The target is a DsrE family protein from Pseudomonadota.

Target sequence: MFRQSILNRVSSLCAAFMLAASASAPTLAAEGYDKQKVVYHLNEYGPQKQTAVLRNVQNHLNAVGADNIELAVVMHGNGLSLLLYPDSLSETKMKEANADDQMQARIAGLKQQGVAFKICANTLKGRNVEMDDLYDADDADIVPSGVAEIAKLQAQGYTYLKP

The starting design is a helical minibinder of 88 residues: SSEERAEALIERFEELMKRFAEALEEKNREEAYKVALEMRDVMRELAEIIGNSELIELFAEEAYEFMENYSPDFPFTREEFEELLRSQ

The target site includes a largely nonpolar helix running from Val147 to Ala155, a polar patch around His41, Asn43 and His76, and a basic region containing Lys93, Lys125 and Arg127. All structures and binding effects below are computed estimates that await experimental confirmation.

## Variant 1

The substitutions are N52R, E62Y, N69Q and Y70K. Binder Asn52, Asn69 and Tyr70 hydrogen-bond to target Gln154, Lys93 and Lys125, respectively, and Glu62 to target Asn122, Ser145 and the Val147 backbone. With these changes, predicted affinity falls sharply. No reliable complex emerges, so the cause is uncertain, though disturbing so many hydrogen bonds is a plausible one.

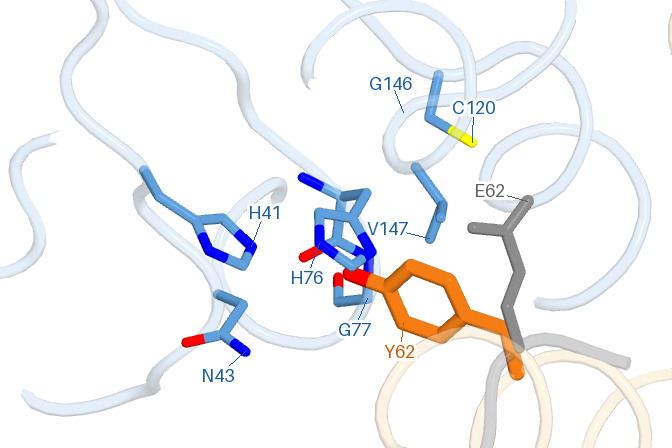
E62Y overlaid on the earlier pose near target His76, Cys120 and Val147, with the old side chain gray, the new one orange and target residues blue. These views use one predicted model apiece and draw its polar contacts as dashes; the text counts only contacts that most of the models share.

## Variant 2

E3V, F13T, L58M and F66D come together. Binder Glu3 only grazes target Ala155, while Phe13 rests on target Ala148, Leu58 on His41 and Val147, and Phe66 on Asn122 and Lys125. In this variant, the modelled association is far weaker than in the starting design. The binder cannot be placed with confidence; losing two aromatic rings may remove needed packing.

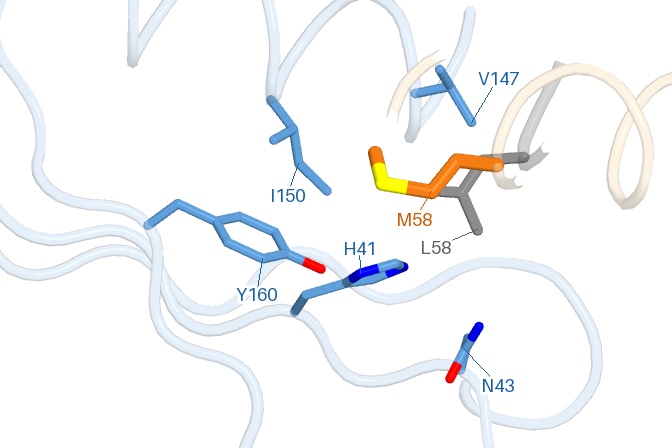
L58M beside target His41, Asn43 and Val147.

## Variant 3

L58D replaces the leucine lying against target His41 and Val147, and E65D shortens the binder's salt-bridge partner for target Arg127. The predicted grip on the target tightens, and this variant becomes the working design. Binder Asp58 hydrogen-bonds to target His41 and Asn43 and contacts His76, while Asp65 keeps the salt bridge. A carboxylate probably suits this polar patch better than leucine, although the two substitutions are not tested separately.

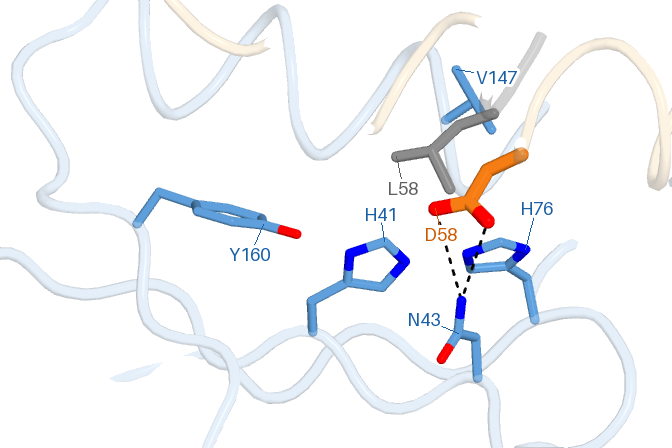
L58D among target His41, Asn43 and His76.

## Variant 4

This variant combines A6V, F20L, E54R and E62D. Binder Ala6 scarcely reaches target Ala155, and Phe20 has no stable partner on the target. Binder Glu54 pairs with target Lys162, and Glu62 bonds to target Asn122, Ser145 and Val147. Binding after these substitutions is predicted to be stronger, and all four are carried forward.

Binder Val6 now sits against target Ala155, Asp62 hydrogen-bonds to target His76, and Leu20 remains uninvolved. Binder Arg54 contacts target His41 and hydrogen-bonds to Tyr160, despite lying near the like charge of Lys162. Together, the new contacts appear to outweigh those surrendered.

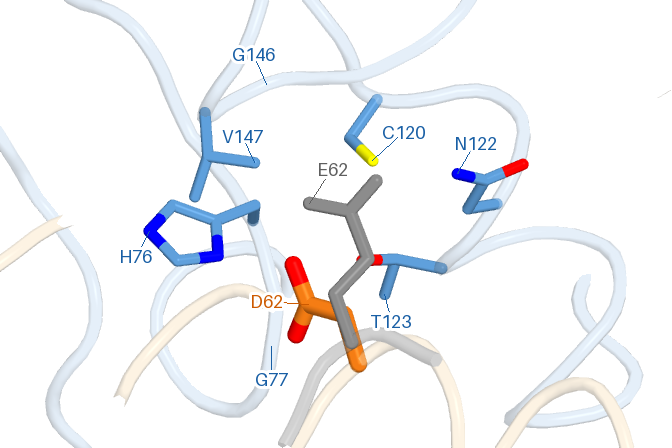
E62D with target His76, Asn122 and Val147.

## Variant 5

L55F, F59Y, N69H and Y70F all alter the binder's third helix. Leu55 nestles against target Val147, Ile150 and Ala151, and Phe59 brushes Val147. Asn69 engages target Lys93, Lys125 and Gly126, and Tyr70 leans on Lys125. The model suggests that affinity ends up much lower than before. It yields no dependable arrangement, but larger side chains may crowd the target's nonpolar helix.

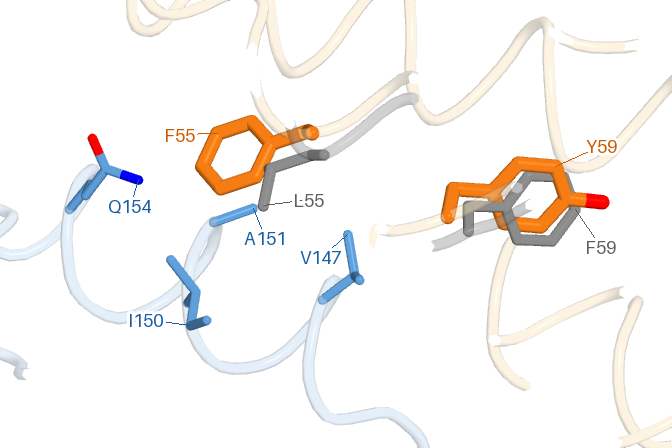
L55F and F59Y facing target Val147, Ile150 and Ala151.

## Variant 6

R54Q, L55F and D62E replace the arginine bonded to target Tyr160, the leucine on the nonpolar helix and the aspartate bonded to target His76. These changes in the binder greatly weaken computed binding. Binder Phe55 keeps the leucine's partners and Glu62 recovers its earlier hydrogen bonds, but Gln54 makes no lasting contact. Losing the arginine and aspartate interactions may be responsible, as may a poorer fit of phenylalanine.

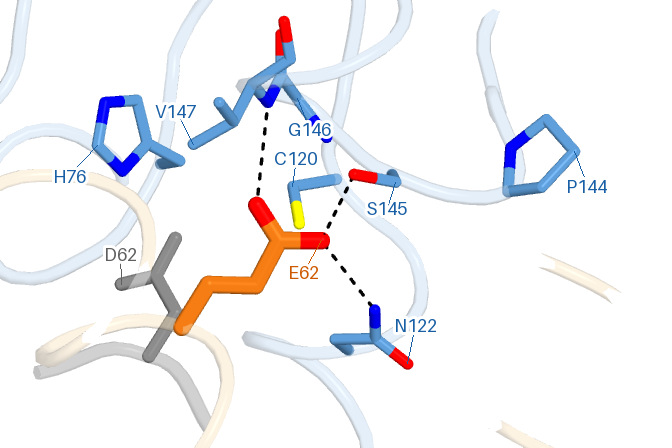
D62E near target His76, Asn122 and Ser145.

## Variant 7

The substitutions are F13Y, L46M and F66D. Binder Phe13 covers target Ser145 and Ala148, Leu46 skims target Ala151, and Phe66 lies along target Asn122 and Lys125. With these three, predicted affinity drops steeply. Binder Tyr13 and Met46 make only marginal contact, and Asp66 hydrogen-bonds to target Asn122 but leaves Lys125. The bond from binder Arg54 to target Tyr160 also disappears. One new polar contact seems insufficient to repay the lost packing.

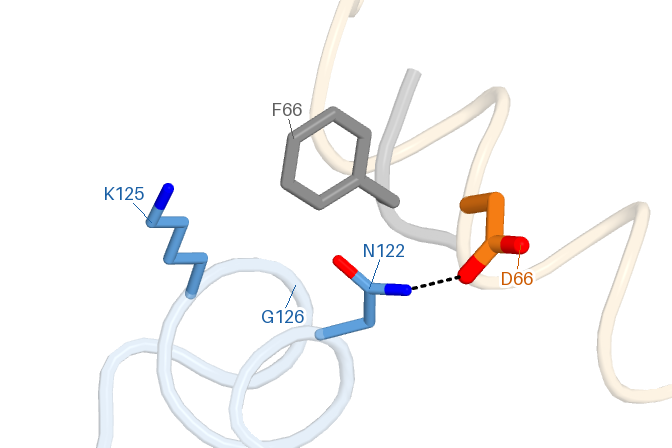
F66D beside target Asn122, Lys125 and Gly126.

## Variant 8

V6A, F13Y, L55M and F66L change four packing residues, whose target partners include Ala155, Ala148, Val147 and Lys125, respectively. In this variant, modelled binding is much weaker than in the working design. Binder Ala6 hardly reaches target Ala155, Tyr13 retains only Ala148, Met55 only Ile150, and Leu66 only Lys125. Hydrogen bonds to target Tyr160 and His76 vanish as binder Asp62 switches to target Ser145. The cost probably reflects several accumulated losses.

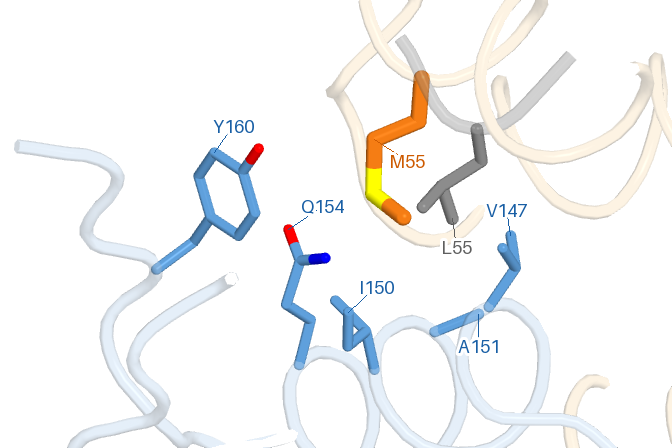
L55M against target Val147, Ile150 and Ala151.

## Variant 9

E3Q and F13S accompany D58Q and D62N. Binder Glu3 is peripheral, Phe13 contacts target Ser145 and Ala148, and the two aspartates hydrogen-bond to target His41, Asn43 and His76. The predicted grip loosens greatly. Without a trustworthy pose, one can only suspect that neutralizing both carboxylates and removing an aromatic ring undermines two parts of the interface.

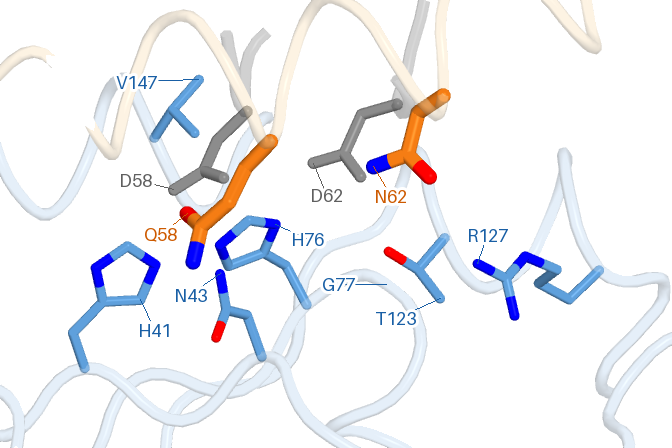
D62N and D58Q overlaid on the earlier pose near target His41, Asn43 and His76.

## Variant 10

L55K and F66H replace the leucine against target Val147, Ile150 and Ala151 and the phenylalanine against target Asn122 and Lys125. Binding after this pair is expected to be far weaker. The new contacts are unresolved, but burying lysine's charge against nonpolar side chains would likely be costly.

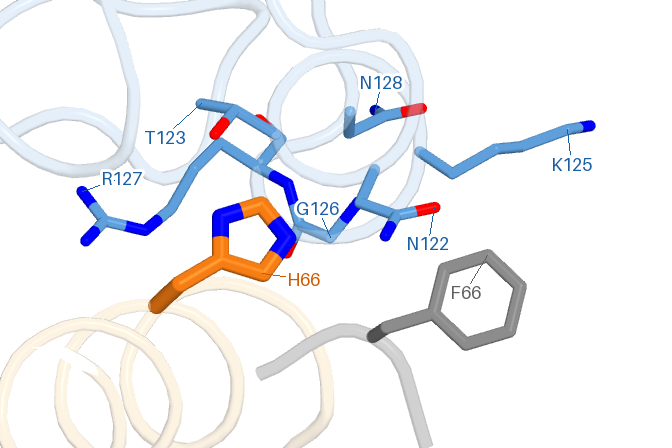
F66H overlaid on the earlier pose near target Asn122 and Lys125.

## Variant 11

This variant carries D58Y, D62N, N69W and Y70M. The binder's aspartates engage the target's polar patch, while Asn69 bonds to target Lys93 and the Lys125 backbone, and Tyr70 rests on Lys125. The model suggests that these changes leave affinity far lower. No binding mode is well defined; bulky rings may fit poorly where short polar side chains made hydrogen bonds.

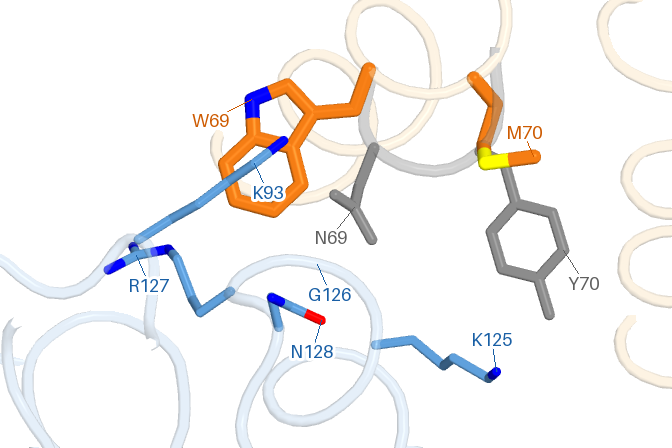
N69W and Y70M overlaid on the earlier pose near target Lys93, Lys125 and Gly126.

## Variant 12

The substitutions are I10V, E14M and F66L. Binder Ile10 contacts target Ala148 and Lys152, Glu14 lies on target Pro144, and Phe66 meets target Asn122 and Lys125. Together, these changes strengthen predicted binding and enter the working design.

Binder Met14 stays on target Pro144, Leu66 keeps Lys125, and Val10 only grazes its partners. Binder Asn69 gains a hydrogen bond to target Asn128, although binder Arg78 approaches the like-charged target Arg127. Methionine may suit the nonpolar proline ring better than glutamate, but its contribution is not isolated.

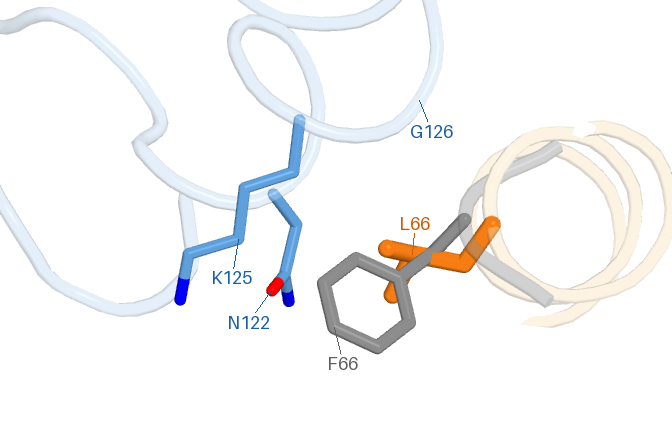
F66L with target Asn122, Lys125 and Gly126.

## Variant 13

D58N alone replaces the aspartate that contacts target His41 and His76 and hydrogen-bonds to Asn43. With this substitution, computed affinity falls markedly. Binder Asn58 still touches both histidines but loses the hydrogen bond, and binder Phe13, Met17 and Met43 lose packing contacts elsewhere. Because asparagine and aspartate are similar in size, the carboxylate itself appears to help seat the binder.

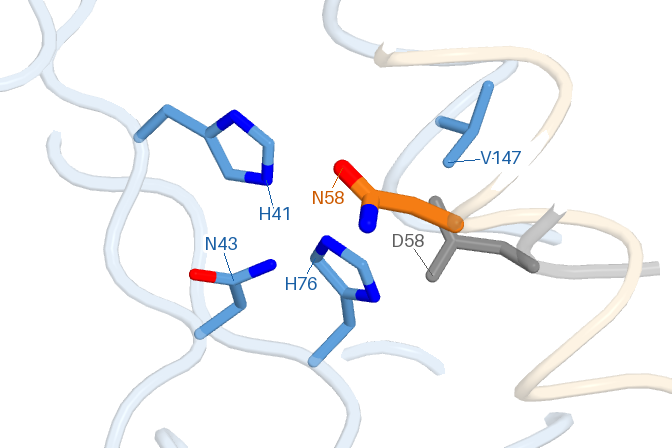
D58N near target His41, Asn43 and His76, with the old binder overlaid on the new pose.

## Variant 14

L46E and N69H alter a leucine touching target Ala151 and an asparagine bonded to target Lys93, Asn128 and the Lys125 backbone. In this variant, the predicted association is weaker than in the working design. Binder Glu46 scarcely meets target Ala151, and His69 preserves only the backbone hydrogen bond. A salt bridge between binder Glu68 and target Lys93 also breaks. Both the thinner polar network and the reduced packing could contribute.

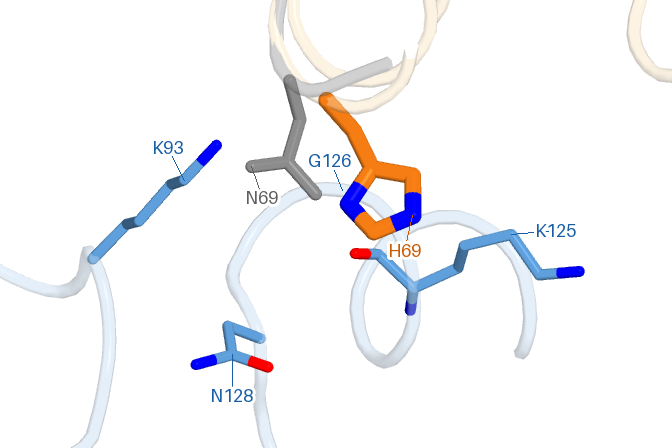
N69H among target Lys93, Lys125 and Asn128.

## Variant 15

L55R changes only the leucine seated against target Val147, Ile150 and Ala151. The modelled grip loosens severely. No credible complex is available to inspect, but a long, charged side chain is probably incompatible with this nonpolar surface, consistent with the variant containing L55K.

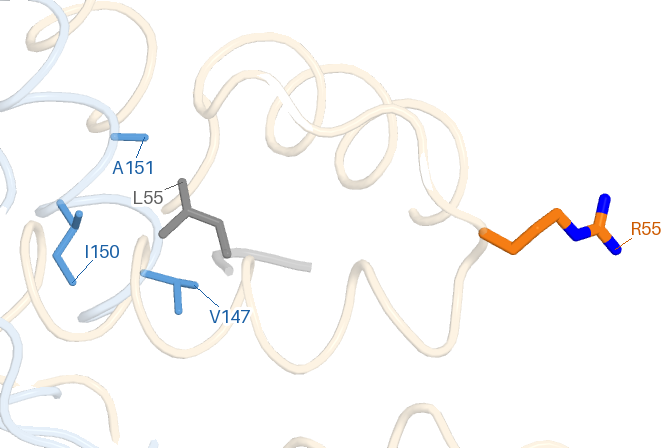
L55R overlaid on the earlier pose at target Val147, Ile150 and Ala151.

## Variant 16

V10L replaces a valine in light contact with target Ala148 and Lys152. Binding after V10L is predicted to be stronger, and the substitution is kept. Binder Leu10 packs against both residues, although binder Leu46 loses its packing on target Ala151. Leucine's extra reach likely restores contact given up when isoleucine became valine.

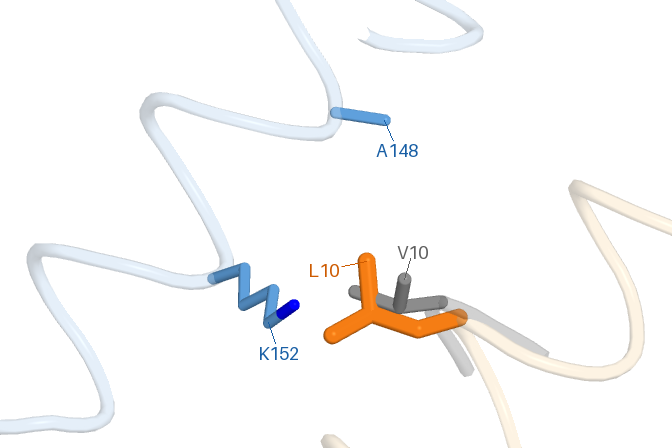
V10L beside target Ala148 and Lys152.

## The resulting design

Variant 16 is the best design overall, with predicted binding far stronger than at the start. It carries A6V, I10L, E14M, F20L, E54R, L58D, E62D, E65D and F66L.

Final sequence: SSEERVEALLERFMELMKRLAEALEEKNREEAYKVALEMRDVMRELAEIIGNSRLIEDFAEDAYDLMENYSPDFPFTREEFEELLRSQ

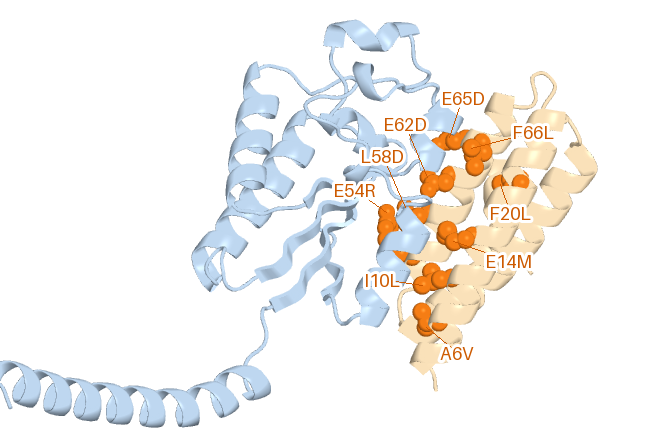
The whole final complex, with the target pale blue, the binder pale orange and side chains that differ from the start as orange spheres.

## What the target favors

The predictions favor nonpolar side chains along the target helix from Val147 to Ala155, supplied by binder Val6, Leu10, Phe13, Met43, Ile50 and Leu55, with Met14 and Met17 on neighboring target Pro144. At the polar patch they favor short carboxylates, with binder Asp58 bonding to target Asn43 and Asp62 to target His76, flanked by binder Arg54. In the basic region, binder Asp65 and Glu68 pair with target Arg127 and Lys93, while binder Asn69 provides hydrogen bonds and Leu66 and Tyr70 cover target Lys125.

Single substitutions give the clearest guidance: leucine over valine at binder position 10, leucine over arginine at 55, and aspartate over asparagine at 58. Other preferences rest on combined changes or modelled contacts alone. The predictions argue against a positive charge at 55 or neutralizing 58 and, less directly, against phenylalanine or methionine at 55, polar replacements at 13 or 66, and larger side chains at 69.